Engineer: The site on this Bradyrhizobium LexA family protein is mostly helical, with aromatic rings and a methionine beside histidines and charged groups. How does a nanobody cover the greasy parts without stranding the polar ones?

The target: MSQKSGARFTEKQGHYLAFIYTYSHMFGRPPAEADMRRHFGVSPPSVHQMIVTLERNGLIRRRADTPRSIEILVRPENLPILSWLGIKPSKSL

The starting nanobody, numbered sequentially rather than by an antibody scheme: DVQLVESGGGLVQPGGSLRLSCAASESIRNWPMLAWYRQGPGEQRELVAVIALSGIQNYADSVKGRFTISRDNAKNMVYLLMSNLRPEDTAVYYCNRVFMGPWGQGTQVTVSS

Predicted starting complex, target first:
Amino acid sequence: MSQKSGARFTEKQGHYLAFIYTYSHMFGRPPAEADMRRHFGVSPPSVHQMIVTLERNGLIRRRADTPRSIEILVRPENLPILSWLGIKPSKSL
Amino acid sequence: DVQLVESGGGLVQPGGSLRLSCAASESIRNWPMLAWYRQGPGEQRELVAVIALSGIQNYADSVKGRFTISRDNAKNMVYLLMSNLRPEDTAVYYCNRVFMGPWGQGTQVTVSS
């Protein structure tokens, strides 16, 4: 079994992070909460609570009261399924 | 709740083509992103192609130039046109909203001489 050292997030949290990252890659800007609500089919309070949780857990950063300001703090190589996007896990090379 | 049913798989020779279809049980008109995934024997499921509501597309490096994703919002359909197929494309293919479960049964694509 491949070791996933330091699992920092639940499966559901991972889905949100992966969506945010993919959306940002495709559109050149982060999703708004409404985009996440439509994608996941959940209520506005549920999306907001997830965003607060992700921020509290150090998985994202955002500016309060600024739509589309979410920044992913998890390295892409630690998110499942994102390597296919052609985004290099390390850009320090 | 929401159901996505994959079809169109089969056995094909290297260099061949297939078109996969995915039928949604409800309107996809407001879904920002839809994707095809695949899972080969003993492998993890991987994203193959993504299409946004805007029409913007992205692909895994291994399939760029050979696969084309499309969506028909009026028919609630997502498609994957696969060309110049290779043995390493052998997998069960799934469609879904980006990073959502549950998964359907998928459609098997087998590329073998």

Analyst: Initially, its CDR1 rests on target Phe19, Thr22 and Tyr23, CDR2 on Met26 and Phe27, and CDR3 around His15, His39 and Phe40. Every structure and effect here comes from computational prediction of the interface, not from measurement.

Engineer: What does M100R do in CDR3?

Analyst: The modelled interface deteriorates. Binder Met100 lies against target His39 and Phe40, whereas the arginine mutant has no reliable pose. A charge may suit that aromatic surface poorly.

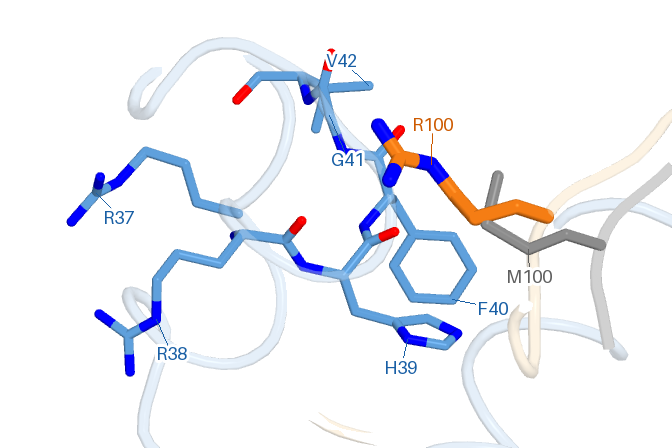
M100R overlaid on the earlier pose near target His39 and Phe40, with the old side chain gray, the new orange and target residues blue. The close-ups each come from a single predicted structure, whose polar contacts are dashed; a bond that most other predictions lack is treated as absent in the text.

Engineer: And M33L/S54N?

Analyst: Predicted affinity increases greatly, making this the baseline. In CDR1, Leu33 keeps methionine's contacts with target Phe19, Thr22, Tyr23 and Met26. In CDR2, Asn54 settles against target Phe27, which serine only grazed, and binder Pro32 reaches that ring too. Closer packing is a plausible cause, but neither swap can be credited alone.

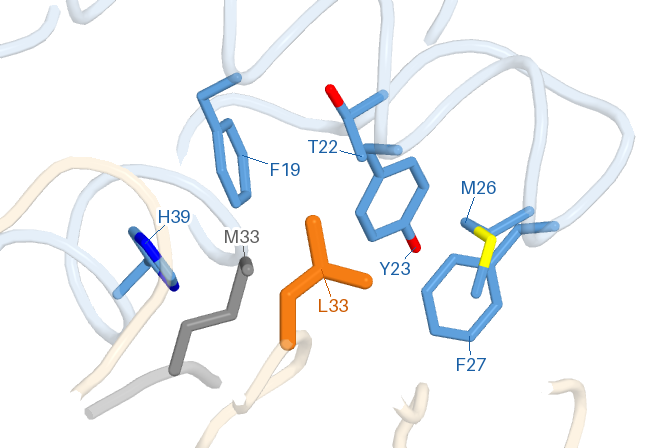
M33L beside target Phe19, Thr22, Tyr23 and Met26.

Engineer: Q57T, in CDR2?

Analyst: The modelled interface is essentially unchanged, so the baseline stays. Either side chain merely brushes target Met26.

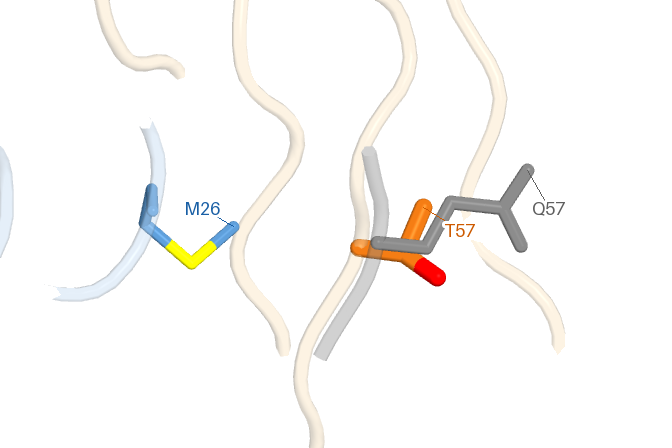
Q57T beside target Met26.

Engineer: What about L53F/N54Q?

Analyst: That mutant is expected to be a much weaker binder. Binder Leu53 skims target Phe27 and Asn54 rests on it. Both swaps add bulk and might crowd the loop, but without a dependable pose that is conjecture.

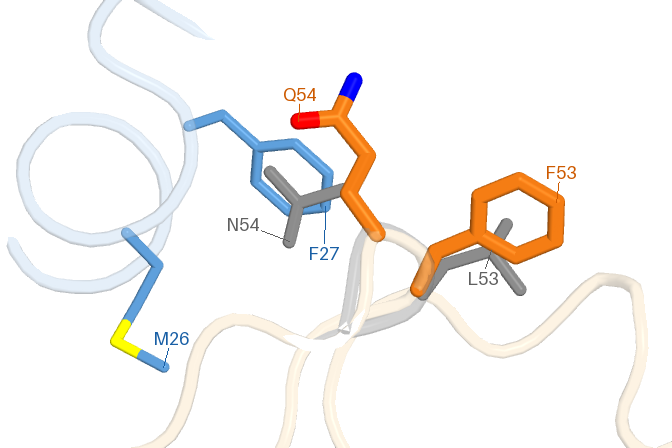
L53F/N54Q overlaid on the earlier pose near target Met26 and Phe27.

Engineer: R97K/F99Y, both in CDR3?

Analyst: Predicted affinity holds steady, and neither is kept. Lys97 preserves arginine's hydrogen bond to the target's His39 backbone and adds one to the Arg38 backbone. Tyr99 keeps target Ala18 and Ile81 and meets His15, but gives up phenylalanine's other contacts, including Phe19 and Trp84. Gains and losses may cancel.

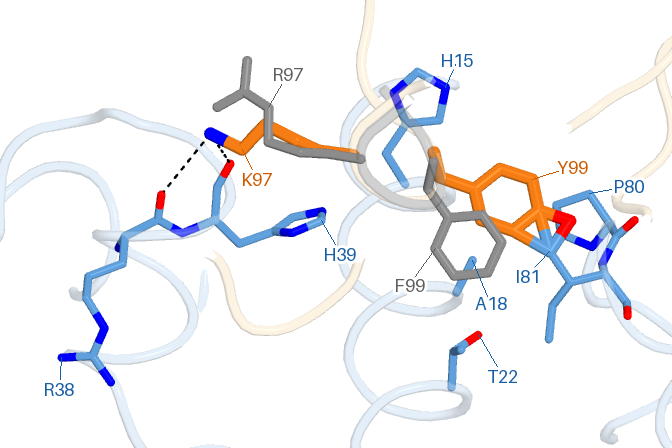
R97K/F99Y with target His15, Ala18, Arg38, His39 and Ile81.

Engineer: How does L33N/M100V fare?

Analyst: The modelled interface deteriorates sharply, and no credible pose emerges. Asparagine puts an amide where Leu33 covers the target's greasy patch around Phe19 and Tyr23, while valine shortens the side chain touching Phe40. Either could be responsible.

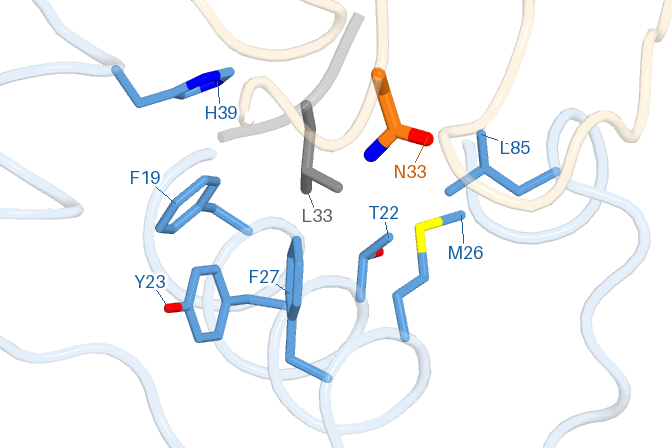
L33N among target Phe19, Thr22, Tyr23 and Met26.

Engineer: N30G, in CDR1?

Analyst: Predicted affinity decreases. Binder Asn30 leans on target Arg38, whereas glycine offers a backbone hydrogen bond instead. Lost packing or a floppier loop may outweigh that bond.

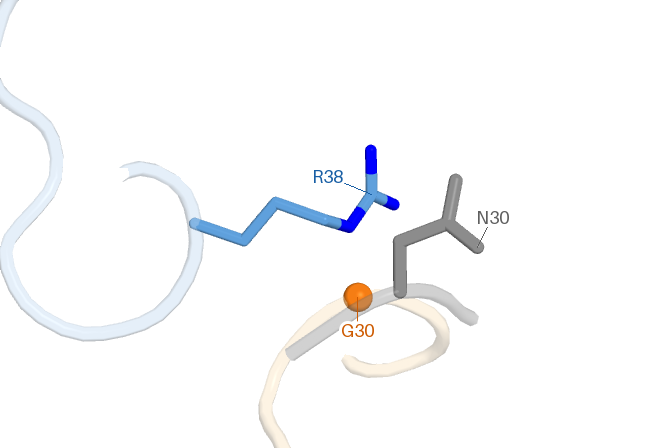
N30G beside target Arg38.

Engineer: What happens with M100I?

Analyst: It is expected to be a weaker binder. Ile100 keeps target Phe40 and adds His39, but binder Pro32 loses target Phe27 and Leu33 loses Tyr23. Perhaps the branched side chain seats the nanobody less well than flexible methionine.

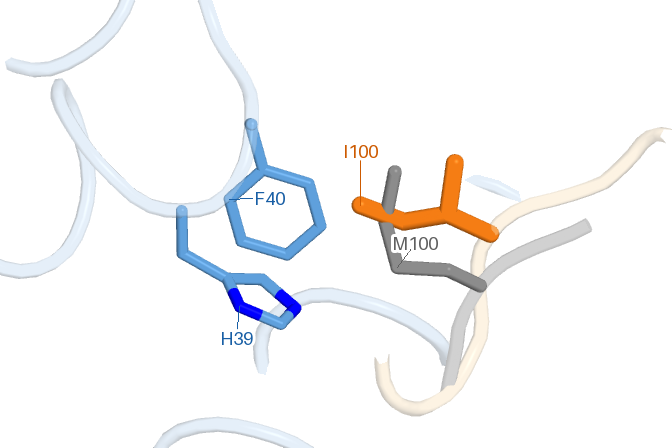
M100I beside target His39 and Phe40.

Engineer: And L53S/V98F?

Analyst: The modelled interface improves, and both swaps join the baseline. Phe98 retains valine's backbone hydrogen bond to target His39 and spreads across Ala18, Phe19, Thr22 and Ile81, while binder Phe99 leaves Phe19. Ser53, like leucine, hardly meets target Phe27. The new ring is the likelier cause, though this mutant doesn't isolate it.

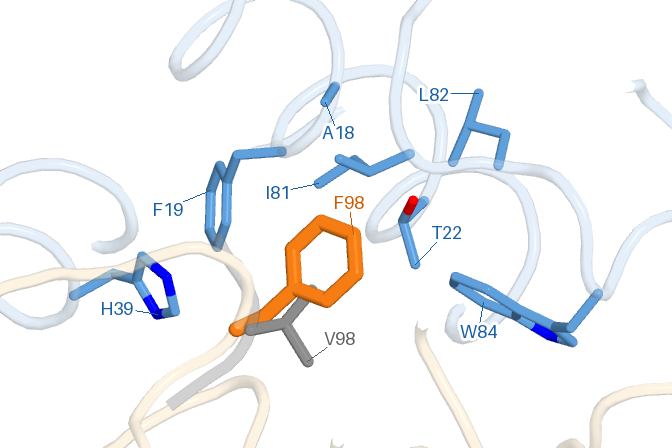
V98F with target Ala18, Phe19, Thr22, His39 and Ile81.

Engineer: P32A, in CDR1?

Analyst: Predicted affinity barely moves, so proline stays. Ala32 still touches target Phe19, Tyr23 and Phe27. It loses Asp35 and trades packing on His39 for a backbone hydrogen bond, apparently an even exchange.

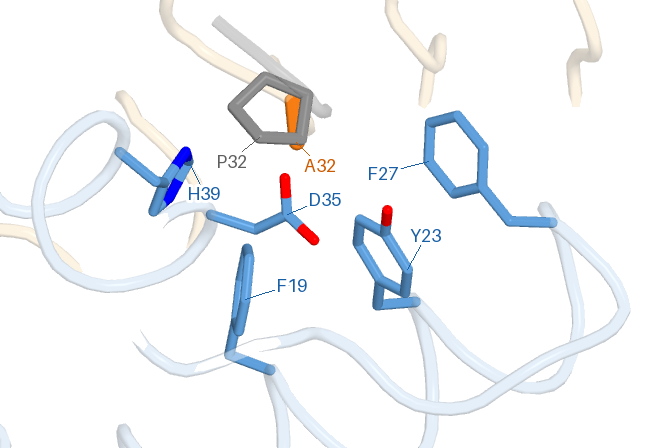
P32A with target Phe19, Tyr23, Phe27, Asp35 and His39.

Engineer: What of L33F/F99H?

Analyst: The modelled interface deteriorates. Phe33 extends leucine's reach to target Met26 and Phe27, and His99 hydrogen-bonds to target His15 but lets go of Ile81. Meanwhile binder Ala52 loses Met26, and Phe98 its bond to His39. The larger ring at 33 may displace its neighbours.

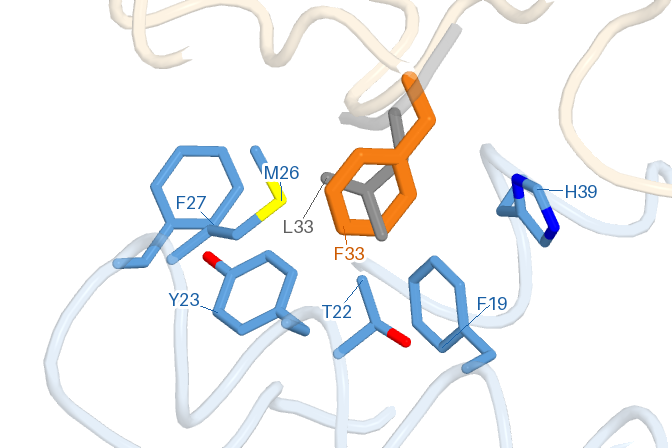
L33F with target Phe19, Thr22, Tyr23, Met26 and Phe27.

Engineer: And L33F/F98Y?

Analyst: Predicted affinity decreases steeply. Tyr98 hydrogen-bonds to target Thr22 but abandons Ala18, Phe19 and Ile81, suggesting a hydroxyl fits poorly there. Phe33 again reaches target Met26 and Phe27, while binder Ala52 and Pro32 respectively lose them, so both swaps may contribute.

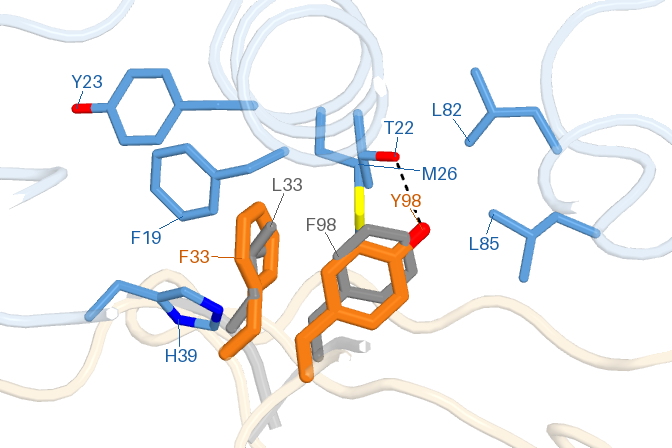
L33F/F98Y with target Phe19, Thr22, Tyr23, Met26 and His39.

Engineer: F98K by itself?

Analyst: A far weaker binder is expected. Lys98 keeps the backbone bond to target His39 but none of the ring's packing. The pose shifts, with binder Phe99 moving from target His15 to Thr22 and His39. This suggests position 98 needs nonpolar bulk.

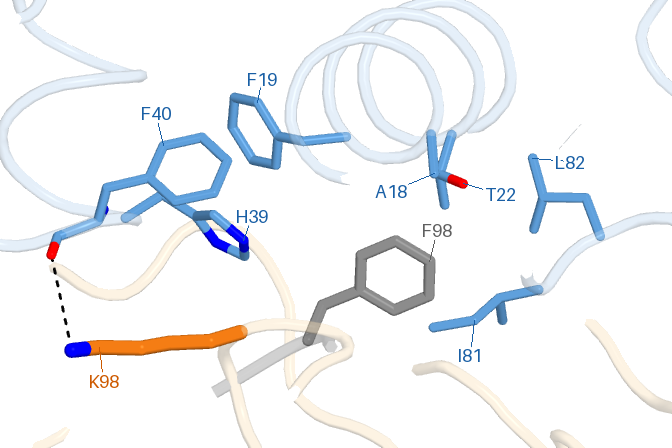
F98K with target Ala18, Phe19, Thr22, His39 and Ile81.

Engineer: What does F99S do?

Analyst: Predicted affinity increases, and this becomes the baseline. Ser99 gives up phenylalanine's contact with target Ile81, stays against His15 and hydrogen-bonds to its backbone. With binder Phe98 covering the greasy patch, a small polar neighbour may fit better than another ring.

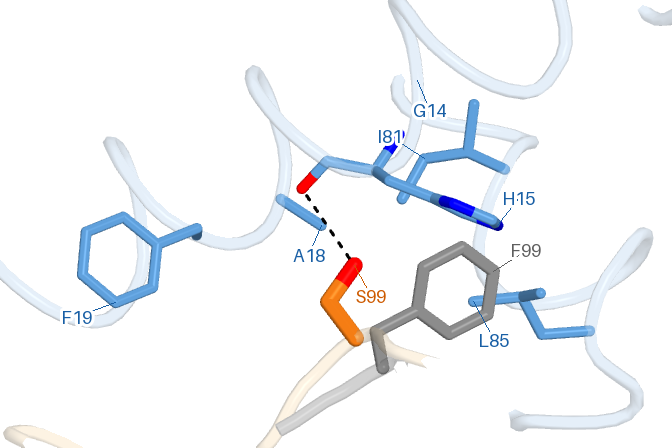
F99S with target His15, Ala18 and Ile81.

Engineer: How about I56R/M100R?

Analyst: The modelled interface deteriorates badly. In CDR2, Arg56 keeps isoleucine's contact with target Met26 and bonds to the His25 backbone. Arg100, however, leaves target Phe40 for Glu11 and His15. Binder Arg97 loses its bond to target His39, and Asn30 and Pro32 lose Arg38 and His39. Given the earlier M100R mutant, that swap is the main suspect.

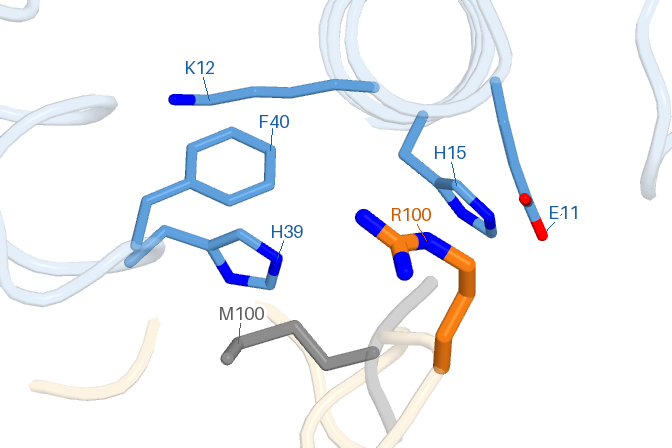
M100R with target Glu11, His15, His39 and Phe40.

Engineer: N58K, at the edge of CDR2?

Analyst: The modelled interface is about as good, and the baseline stands. Lysine lies against target Met26, which asparagine scarcely reaches, to no evident benefit.

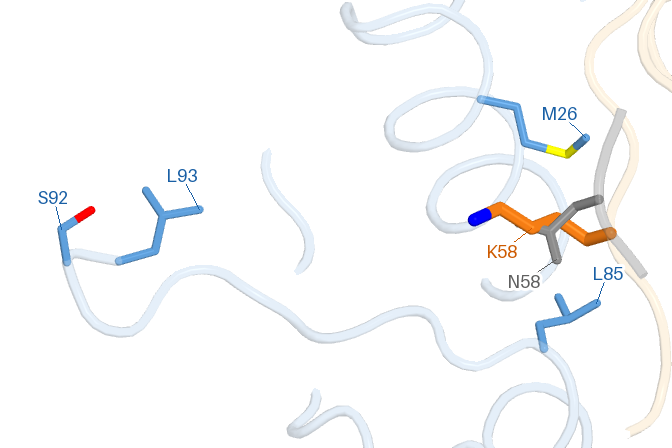
N58K beside target Met26.

Engineer: And N30G/M100R?

Analyst: Predicted affinity decreases markedly. Gly30 again trades packing on target Arg38 for a backbone bond, and Arg100 moves from Phe40 to His15. Binder Arg97 loses target His39, and Leu33 loses Tyr23. Each swap was unfavorable alone on earlier baselines, so both may contribute.

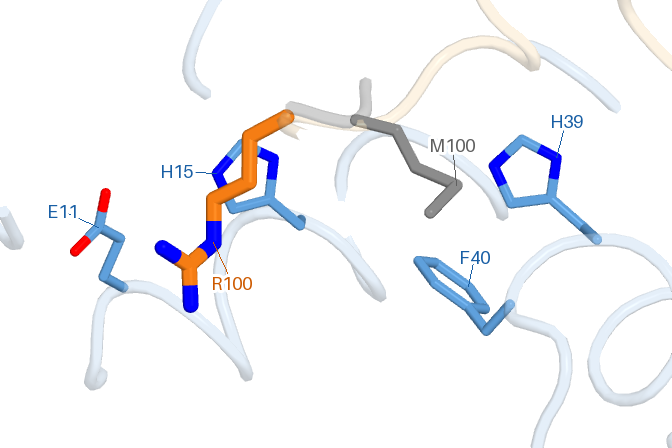
M100R near target His15, His39 and Phe40.

Engineer: What about I56R alone?

Analyst: Predicted affinity stays level, and isoleucine remains. Arginine's long carbon stem plausibly substitutes against target Met26, which binder Leu33 and Asn58 now also touch. That points to M100R as the liability in their pairing.

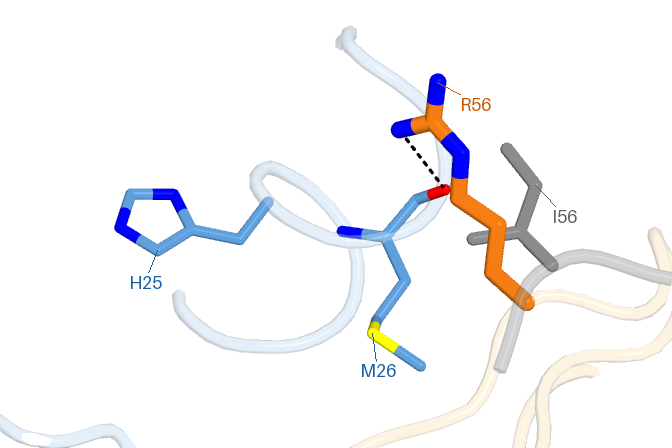
I56R beside target His25 and Met26.

Engineer: And N30G/N58K?

Analyst: The modelled interface shows no real change, so neither is adopted. Gly30 makes its backbone bond to target Arg38, and Lys58 meets Met26 and Trp84. Binder Leu47 and Val50 pick up target Ile81 and Trp84, perhaps offsetting glycine's earlier cost.

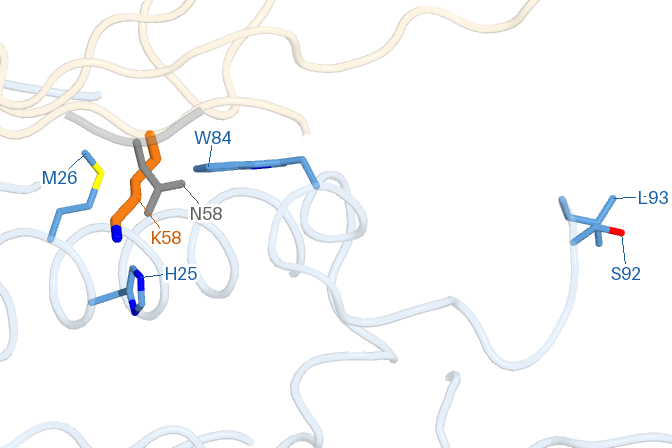
N58K with target Met26 and Trp84.

Engineer: Which design comes out best overall?

Analyst: The one carrying M33L/L53S/S54N/V98F/F99S. It is expected to be a much stronger binder than the start, and its interface is modelled with confidence.

Its sequence: DVQLVESGGGLVQPGGSLRLSCAASESIRNWPLLAWYRQGPGEQRELVAVIASNGIQNYADSVKGRFTISRDNAKNMVYLLMSNLRPEDTAVYYCNRFSMGPWGQGTQVTVSS

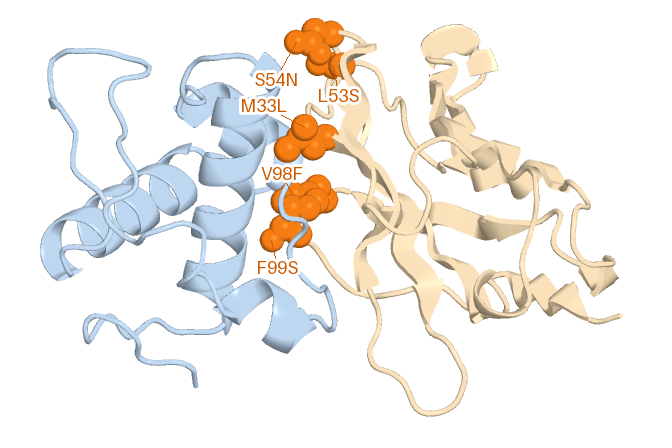
The final complex, target pale blue and binder pale orange, with side chains that differ from the start as orange spheres.

Engineer: So what does this target want from a binder?

Analyst: The predictions favor a nonpolar centre: binder Leu33 and Phe98 over target Phe19 and Thr22, a small residue at 32 against Tyr23 and Phe27, and flexible Met100 on Phe40. Around it, they favor hydrogen bonds to the target's backbone, from binder Asn54 to Met26, Arg97 to His39 and little Ser99 to His15. Binder Asn30 is worth keeping against target Arg38, while positions 56 to 58 tolerate the single swaps tried.

They disfavor lysine at binder position 98 and arginine or isoleucine at 100. On evidence from paired swaps only, they also discourage tyrosine at 98, phenylalanine or asparagine at 33, and extra bulk at 53 and 54. A new hydrogen bond seldom appears to repay lost packing in the centre.